Designing an antibody against a META domain-containing protein

The target, a META domain-containing protein from Parapedobacter tibetensis (possibly one domain of it), has this sequence: MIPFLLQIAGETQENSPVYIRFDKAKGSVNGFSGCNRFFGNFHNQDDYIKFNQLASTRMACAEAHKNKLEQEFLAILRDELLRFDVADQTLNIYKDDKLLLMFGLGPLEAL

The starting binder is an antibody Fv: VH: QVQLQESGPGLVAPSQSLSITCTVSGFSLTSSFVNWVRQPPGKGLEWLGMINPAGNTGYNSALKSRLSISKDNSKSQVFLKMNSLHTDDTARYYCAREVPEVLLYWGQGTTLTVSS VL: DIVLTQSPASLSASVGETVTITCRASGNVRDFLAWYQQKQGKSPQLLVYYADNLLDGVPSRFSGSGSGTQYSLKINSLQPEDFGSYYCQHSFLDPWTFGGGTKLEIK

Computed backbone of the complex, before any changes:
């Protein structure tokens, strides 16, 4: 299942190419943050999730708003205390009960 | 239905430049990566490069000085340009749609012959 | 750049045999490793992604395995339609590279 970004900080993202992929067996994560590929590790326990060692390629988008959106996305993932849930084909990431990221879940072959 | 189709000149003289067009349908170039791969006659596959949804590119290290990948999102077209052609550039050229880190959908390829 | 070394370069086998093709990476590709089949005159087709995930519709006699720098594609109970060339490919970091290929011939 490849989660693609639907919302960031309450703002809808139509047809966003931003995605995150989890490998639960290895505790690894990778994806595309808008301008760059990224990869790292994650750990989750109960409804908490934490991302570690996030690294990315170093390209800039031509459009400034895409660079800012990428920076916001990665900054959210780097936060120390996030909660998550999965509901009705969405993956949701929270800080202090605020929804910060919503991803739509879909099978690889549907892309 | 996802489709990719390459079109190019077929035959080009050495030292000239190549331009191959990949026309896509069934997906948007603003949401997908497209990669280029070539295969010389009787030989293996060689990755040439890619263009991401934002228009950023990455290239094969050995060919980087001669390659340029660009796209026109509104026309659903991706372009491969290669300068200073050699006879060793004779190959079948493919474009492929990347589905997160794998090349799931391929065009049929177009053959380029570099000969005087 | 990460170099992928496939072995064997060519292989002949009979229907019903089990074959294994290997792919050795010059650096850790973190399971970003795919296997493609290419039949004569056709475009490559994805078989296995992320080292060991079989694409839907690919026969279950195909399996991928490995980690780090060592990966394998195994074909159990070889069928006539399995002849062709096989390529591994890593997608960890740019530049991506393919292995040199393995030509599988059926006796």
């Amino acid at each position: 299942m490849i989660p693609f970004l639907l919302q960031i900080a309450g703002e809808t993202q139509e047809n966003s190419p931003v995605y995150i992929r989890f490998d639960k067996a290895k505790g690894s994560v990778n994806g595309f943050s808008g301008c760059n590929r990224f990869f790292g590790n994650f750990h989750n326990q109960d409804d908490y999730i934490k991302f570690n060692q996030l690294a990315s390629t170093r390209m800039a988008c031509a459009e400034a708003h895409k660079n800012k959106l990428e920076q916001e996305f990665l900054a959210i993932l780097r936060d120390e205390l996030l909660r998550f849930d999965v509901a009705d084909q969405t993956l949701n990431i929270y800080k202090d009960d605020k929804l910060l990221l919503m991803f739509g879940l879909g099978p690889l072959e549907a892309l | 239905q996802v489709q990719l189709q390459e079109s190019g000149p077929g035959l080009v003289a050495p030292s000239q430049s190549l331009s191959i067009t990949c026309t896509v349908s069934g997906f948007s170039l603003t949401s997908s990566f497209v990669n280029w791969v070539r295969q010389p006659p009787g030989k293996g596959l060689e990755w040439l490069g890619m263009i991401n949804p934002a228009g950023n590119t990455g290239y094969n290290s050995a060919l980087k000085s001669r390659l340029s990948i660009s796209k026109d999102n509104s026309k659903s077209q991706v372009f491969l340009k290669m300068n200073s052609l050699h006879t060793d550039d004779t190959a079948r050229y493919y474009c492929a749609r990347e589905v997160p880190e794998v090349l799931l959908y391929w065009g049929q390829g177009t053959t380029l012959t570099v000969s005087s | 750049d990460i170099v992928l070394t496939q072995s064997p370069a060519s292989l002949s086998a009979s229907v019903g045999e089990t074959v294994t093709i290997t792919c050795r990476a010059s650096g850790n590709v973190r399971d970003f490793l795919a296997w493609y089949q290419q039949k004569q005159g056709k475009s490559p087709q994805l078989l296995v992604y992320y080292a060991d995930n079989l694409l839907d519709g690919v026969p279950s006699r195909f399996s991928g395995s490995g980690s780090g720098t060592q990966y394998s594609l195994k074909i159990n109970s070889l069928q006539p339609e399995d002849f062709g060339s096989y390529y591994c490919q890593h997608s960890f970091l740019d530049p991506w590279t393919f292995g040199g290929g393995t030509k599988l011939e059926i006796k």

Binder residues carry H: or L: for heavy or light chain, target residues have no prefix, and numbering runs sequentially along each chain. Every structure and outcome here is a prediction, with no binding measurement behind it.

The site spans strands bearing Y19, R21, N30, F32, R37 and F39, together with nearby loops. At the start, H:F33 lies against F32 and R37, while H:N52 and H:N56 hydrogen-bond to the backbone at C35. CDR-H3 reaches from Y19 to L108 and L111, and the light chain meets R21, K26 and F39.

The first variant combines H:S32→R, H:E101→D, H:V102→I and L:W96→F, and scores above the start. H:R32 reaches F4 and the L111 backbone, where serine had no steady contact. The shorter H:D101 keeps hydrogen bonds to Y19 and N30 but gives up packing on Y19 and a salt bridge to R37. H:I102 grazes L108, and L:F96 rests on R37 more fully than tryptophan did. No single mutation can be credited, and all four are carried forward.

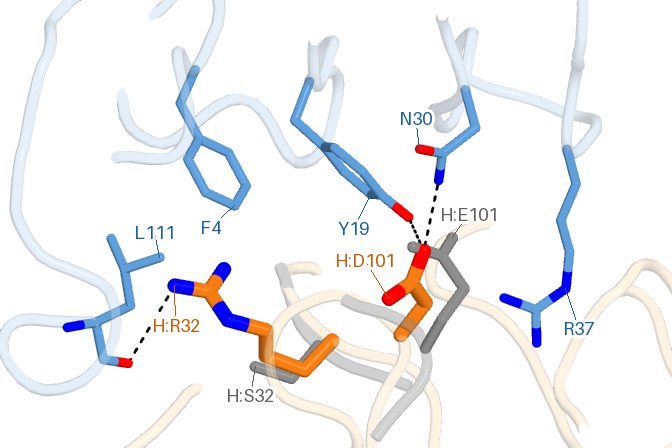
H:E101→D and H:S32→R near F4, Y19, N30, R37 and L111, with old side chains gray, new ones orange and target residues blue. Only one of the repeated predictions is pictured each time, with dashes for its possible hydrogen bonds; only those that persist from model to model count as bonds in the text.

H:N56→V with H:P100→K ranks far lower than the best design so far. Valine touches M59 and C61 but cannot make asparagine's hydrogen bond to the A60 backbone. Lysine adds L108 and L111 to proline's contacts with I2 and Y19, while H:R97 loses its bond to L111. A flexible, charged side chain may suit this greasy patch poorly.

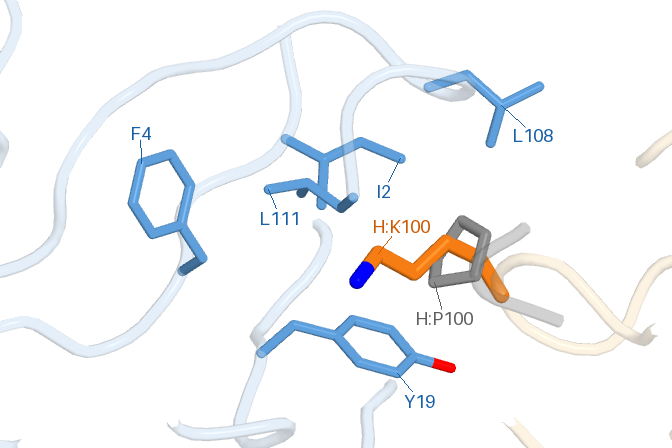
H:P100→K among I2, F4, Y19, L108 and L111.

The set H:N56→S, H:R97→K, H:V99→I and L:Y50→W is computed to be unfavorable. H:K97 and H:I99 keep their predecessors' contacts, and L:W50 adds I2 to R21. The clearest loss is at H:S56, which seems too short to pack on M59 or bond to A60.

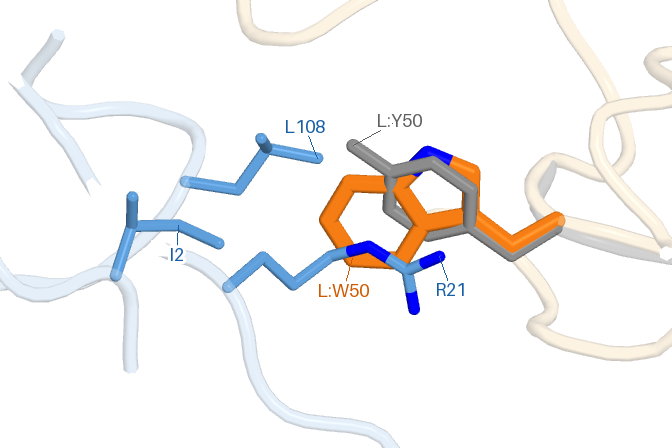
L:Y50→W beside I2, R21 and L108.

With H:N52→Y and H:D101→E, the design ranks about level with the best so far. Tyrosine keeps F32 and gains M59 but drops the C35 hydrogen bond. Glutamate recovers Y19 packing and the R37 salt bridge, while L:F96 leaves R37. Gains and losses may cancel, and neither mutation is kept.

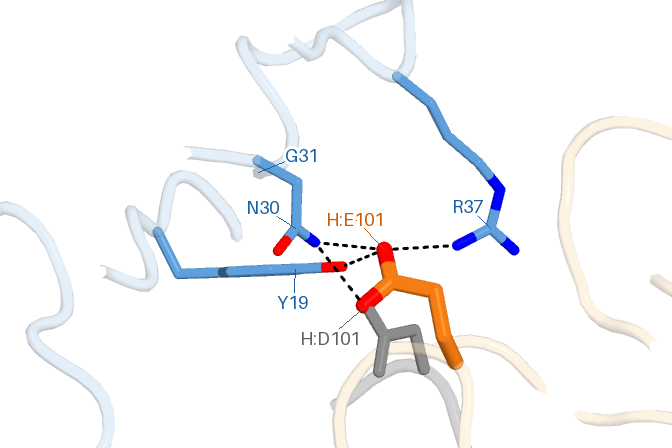
H:D101→E with Y19, N30 and R37.

Pairing H:A54→V with H:N56→M scores far below the best design so far. H:V54 now presses on C61 and K66, and H:M56 covers M59, A60 and C61. Yet the A60 hydrogen bond disappears, and H:N52 loses both F32 and C35. Added bulk probably pushes CDR-H2 away from its backbone partners.

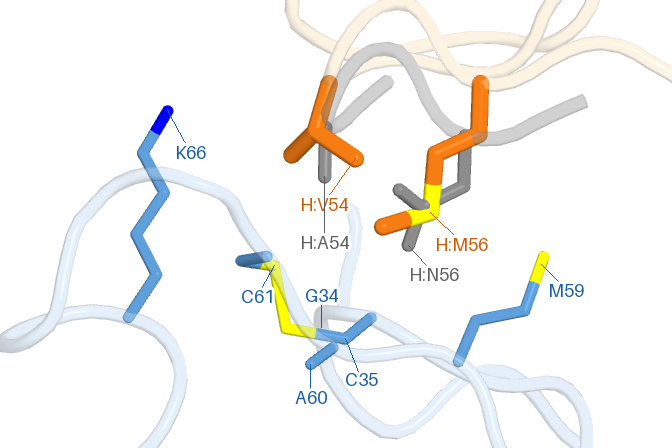
H:N56→M and H:A54→V near C35, M59, A60, C61 and K66.

Next come H:S31→N, H:R32→Y, H:D101→P and L:R30→N, together computed to be strongly unfavorable. Positions H:31 and L:30 keep their contacts, and H:Y32 holds L111 but not F4. Proline cannot form aspartate's hydrogen bonds to Y19 and N30. The binder shifts, with H:V99 leaving L108 and H:P100 leaving I2, which suggests that those bonds help seat CDR-H3.

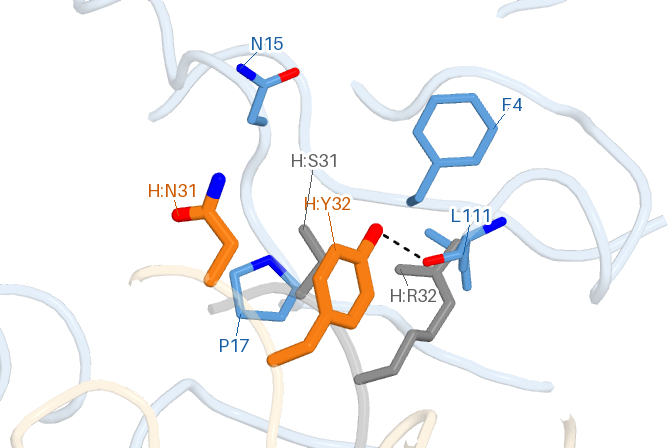
H:R32→Y and H:S31→N with F4, N15, P17 and L111.

A variant carrying H:S31→Y and H:V99→L ranks lower. Tyrosine packs against N15 and P17, which serine only brushed, and leucine adds F4 to valine's L108 and L111. These apparent gains do not explain the decline.

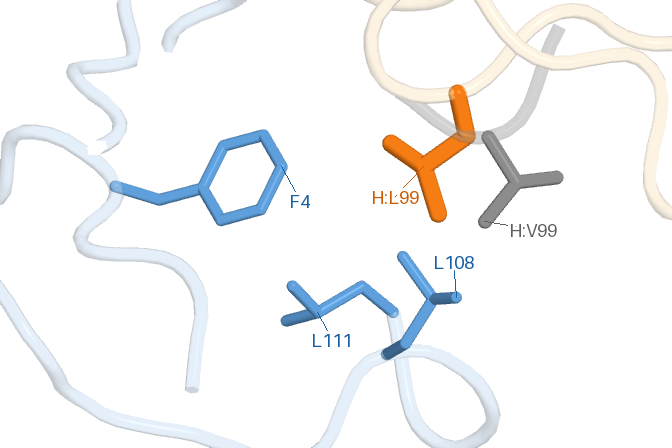
H:V99→L beside F4, L108 and L111.

H:F33→I with L:F96→L is computed to be very unfavorable. Both original rings lay against R37, and H:F33 also met F32, but now no reliable binding geometry emerges. Aromatic faces can stack with arginine's flat, charged end, something aliphatic replacements would do poorly.

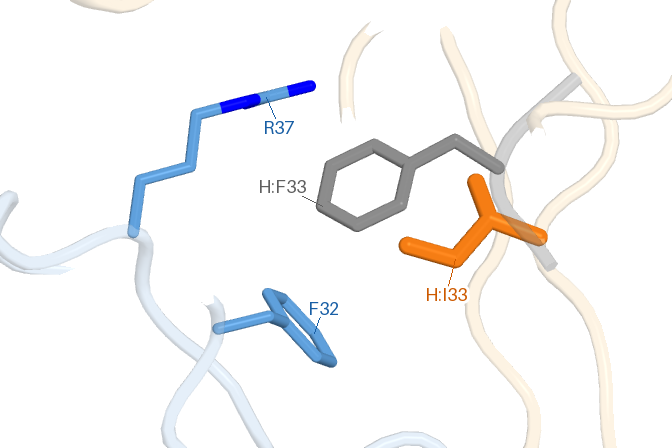
The site of H:F33→I, with F32 and R37.

Combining H:F33→L with L:Y50→K also scores far lower. Again the complex cannot be placed with confidence. Lysine would put a positive charge where tyrosine rested on R21. The loss of the H:F33 ring, shared with the previous variant, is another likely cause, though it is never tested alone.

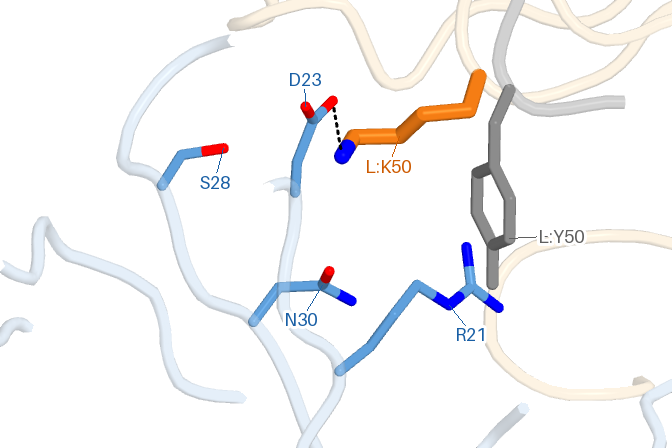
The site of L:Y50→K, with R21, D23 and N30.

H:R32→S together with L:L93→D ranks much lower. Serine gives up F4 and L111, and aspartate loses leucine's light touch on R37. The neighboring L:D94 also loses its R37 salt bridge, although H:D101 gains one. A second acid in CDR-L3 may disturb that loop, but either mutation could be responsible.

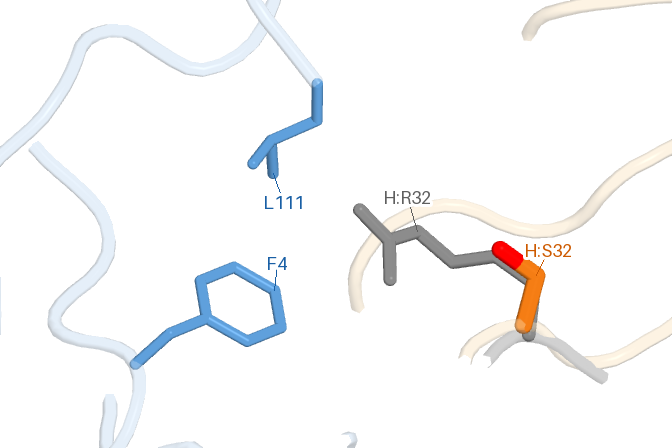
H:R32→S near F4 and L111.

The combination H:R32→Y, H:N52→Y, H:D101→P and L:R30→N scores far below the best design so far. It yields no trustworthy arrangement from which to read contacts. Three of these mutations already accompanied a shifted binder, and removing the H:N52 bond to C35 as well may leave too few polar anchors.

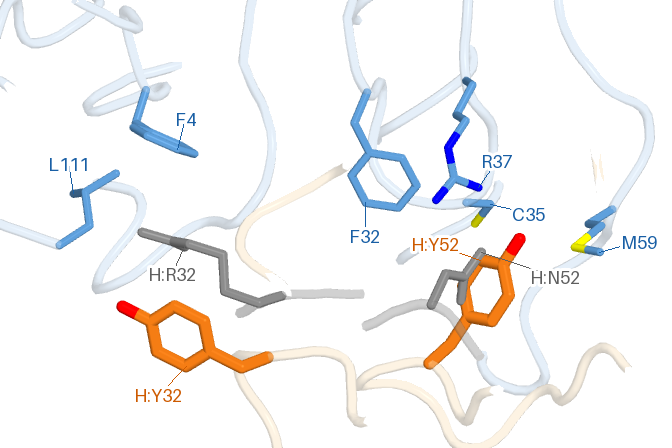
The sites of H:N52→Y and H:R32→Y, with F4, F32, C35 and L111.

H:S31→N with L:F32→L is computed to be favorable, and both are carried forward. Asparagine, like serine, only skims N15 and P17, whereas leucine packs on R21 as well as N30. L:Y50 gains I2, and H:D101 gains Y19 packing and an R37 salt bridge. The smaller L:L32 plausibly lets the binder settle closer, outweighing lost hydrogen bonds from H:R32 to L111 and H:N56 to A60.

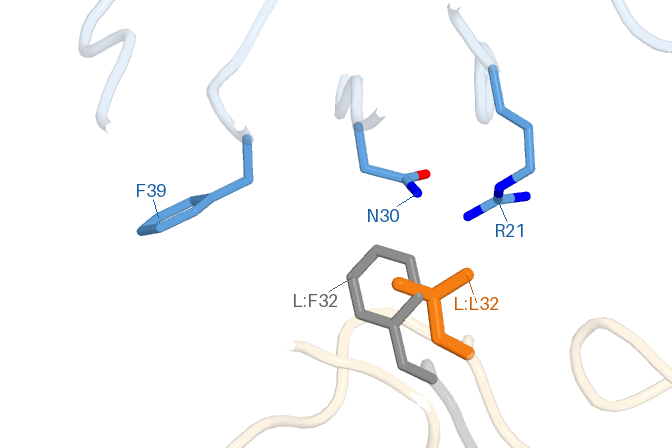
L:F32→L with R21, N30 and F39.

On that background, H:N31→L with H:R32→A ranks higher and becomes the best design so far. Leucine packs along N15, S16 and P17, while alanine gives up F4. Elsewhere H:Y105 bonds to E109 and L:Y50 reaches L108. The arginine is thus dispensable here, perhaps because leucine now holds this edge of the site.

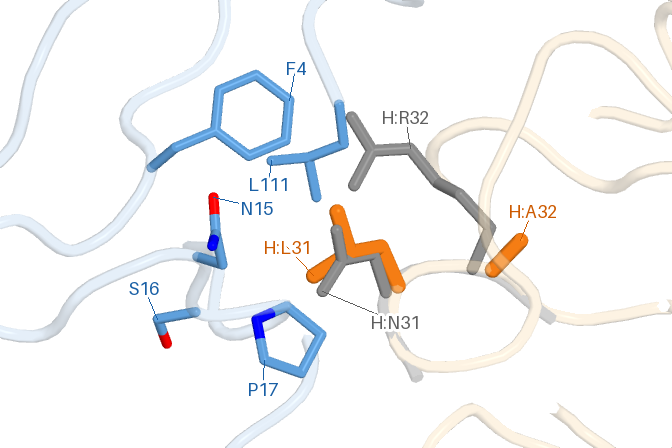
H:N31→L and H:R32→A near F4, N15, S16 and P17.

Introducing H:D101→T and L:D94→Y scores far lower. Threonine no longer hydrogen-bonds to Y19 and N30, and tyrosine replaces a salt bridge to R37 with packing. H:F33 also loses R37. Removing two acids probably leaves this arginine-bearing surface poorly complemented.

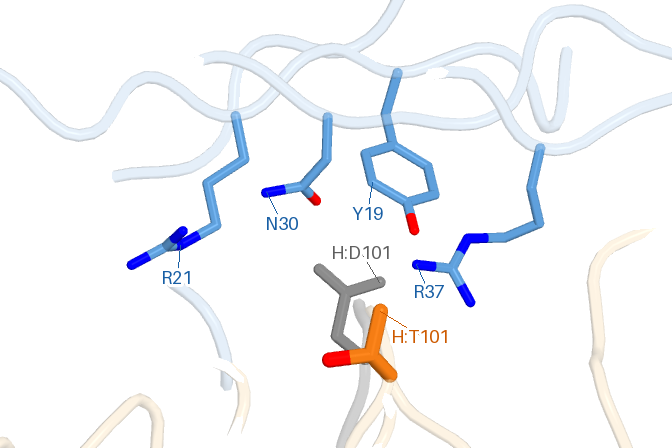
H:D101→T among Y19, R21, N30 and R37.

L:R30→G plus L:Y50→T is computed to be strongly unfavorable. Glycine forfeits only faint contacts, but threonine merely grazes R21 where tyrosine spanned I2, R21 and L108. CDR-H3 forms new polar contacts with R21, which apparently cannot make up for the missing ring.

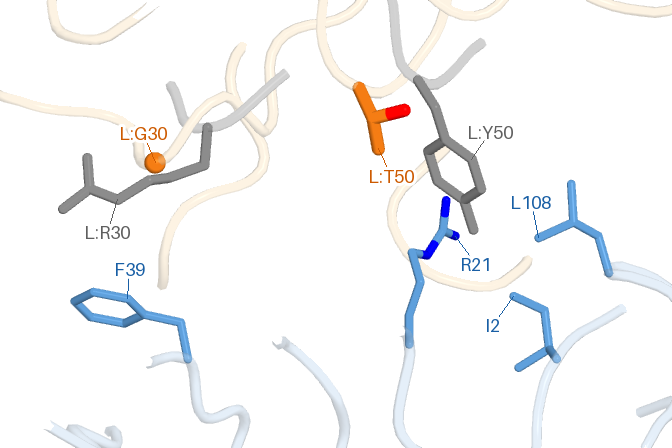
L:Y50→T and L:R30→G with I2, R21, F39 and L108.

A variant with H:L31→Y, H:D101→E, L:L32→I and L:Y50→I ranks far lower. H:E101 keeps its hydrogen bonds, packs on Y19 and pairs with R21. However, H:Y31 retains only N15, L:I32 only N30 and L:I50 only R21. Thinner packing across the site is a likely cause.

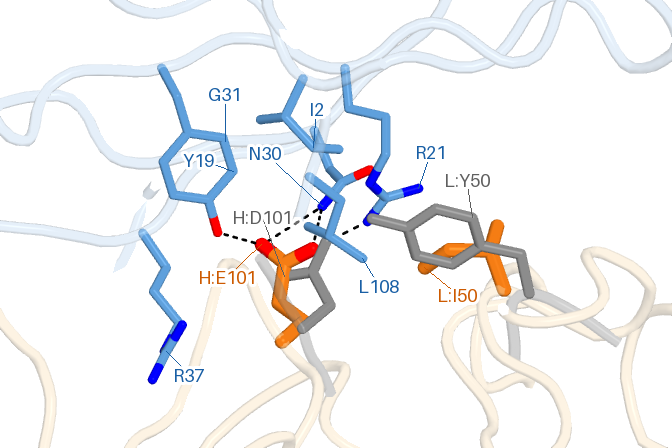
H:D101→E and L:Y50→I near I2, Y19, R21, N30 and L108.

H:N52→M with H:L104→Y scores below the best design so far. Methionine keeps F32 and trades the C35 hydrogen bond for contact with M59. Tyrosine packs on L108 and E109, which leucine hardly reached, but H:Y105 loses its bond to E109. The new packing seems not to repay the lost bonds.

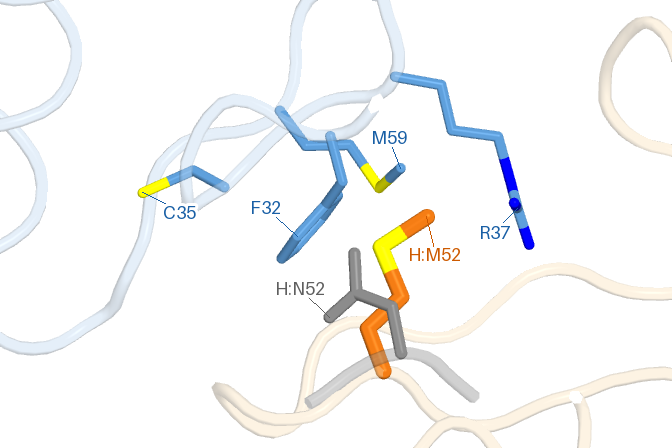
H:N52→M beside F32, C35 and M59.

H:R97→Y with H:P100→S is computed to be very unfavorable. Tyrosine loses arginine's bond to the L111 backbone, and serine keeps I2 and Y19 but not F4. H:V99 and H:I102 both leave L108, suggesting that CDR-H3 rearranges without its rigid proline and terminal anchor.

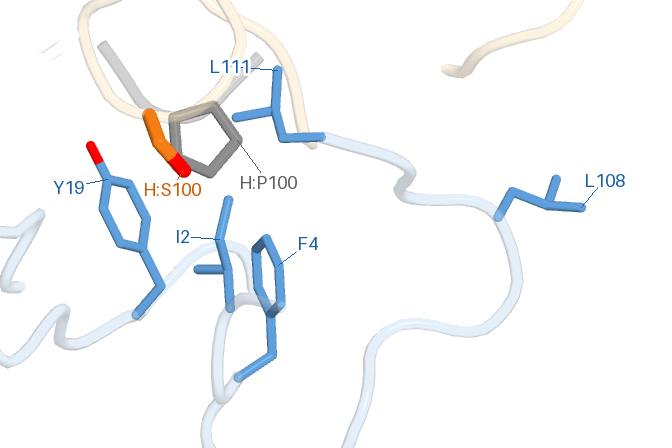
H:P100→S among I2, F4, Y19, L108 and L111.

The overall best design differs from the start by H:S31→L, H:S32→A, H:E101→D, H:V102→I, L:F32→L and L:W96→F. It ranks far higher than the start, and its interface is predicted with confidence.

Its sequence is: VH: QVQLQESGPGLVAPSQSLSITCTVSGFSLTLAFVNWVRQPPGKGLEWLGMINPAGNTGYNSALKSRLSISKDNSKSQVFLKMNSLHTDDTARYYCAREVPDILLYWGQGTTLTVSS VL: DIVLTQSPASLSASVGETVTITCRASGNVRDLLAWYQQKQGKSPQLLVYYADNLLDGVPSRFSGSGSGTQYSLKINSLQPEDFGSYYCQHSFLDPFTFGGGTKLEIK

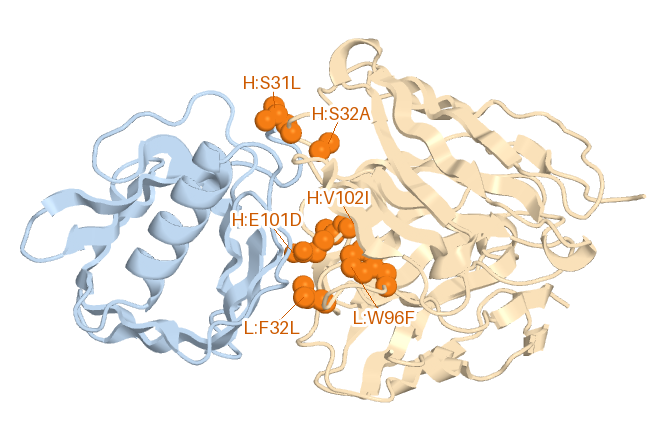
The whole final complex, with the target pale blue, the binder pale orange and side chains that differ from the start as orange spheres.

The predictions favor surrounding R37 with aromatic rings at H:33 and L:96 and acids at H:98 and L:94. They favor an acid at H:101 bonding to Y19 and N30, asparagines at H:52 and H:56 for the backbone around C35, and a basic donor at H:97 for the L111 backbone. The hydrophobic patch of I2, F4 and L108 appears to suit H:V99, H:P100, H:I102 and a broad tyrosine at L:50. Leucine fits at H:31, against N15 to P17, and at L:32, against R21 and N30.

The predictions argue against removing the H:33 ring or the H:101 acid, replacing H:P100, shrinking L:Y50, or exchanging CDR-H2 hydrogen bonds for hydrophobic bulk. Because mutations always come in groups, each of these preferences is an inference, and extra contact alone does not ensure better predicted binding.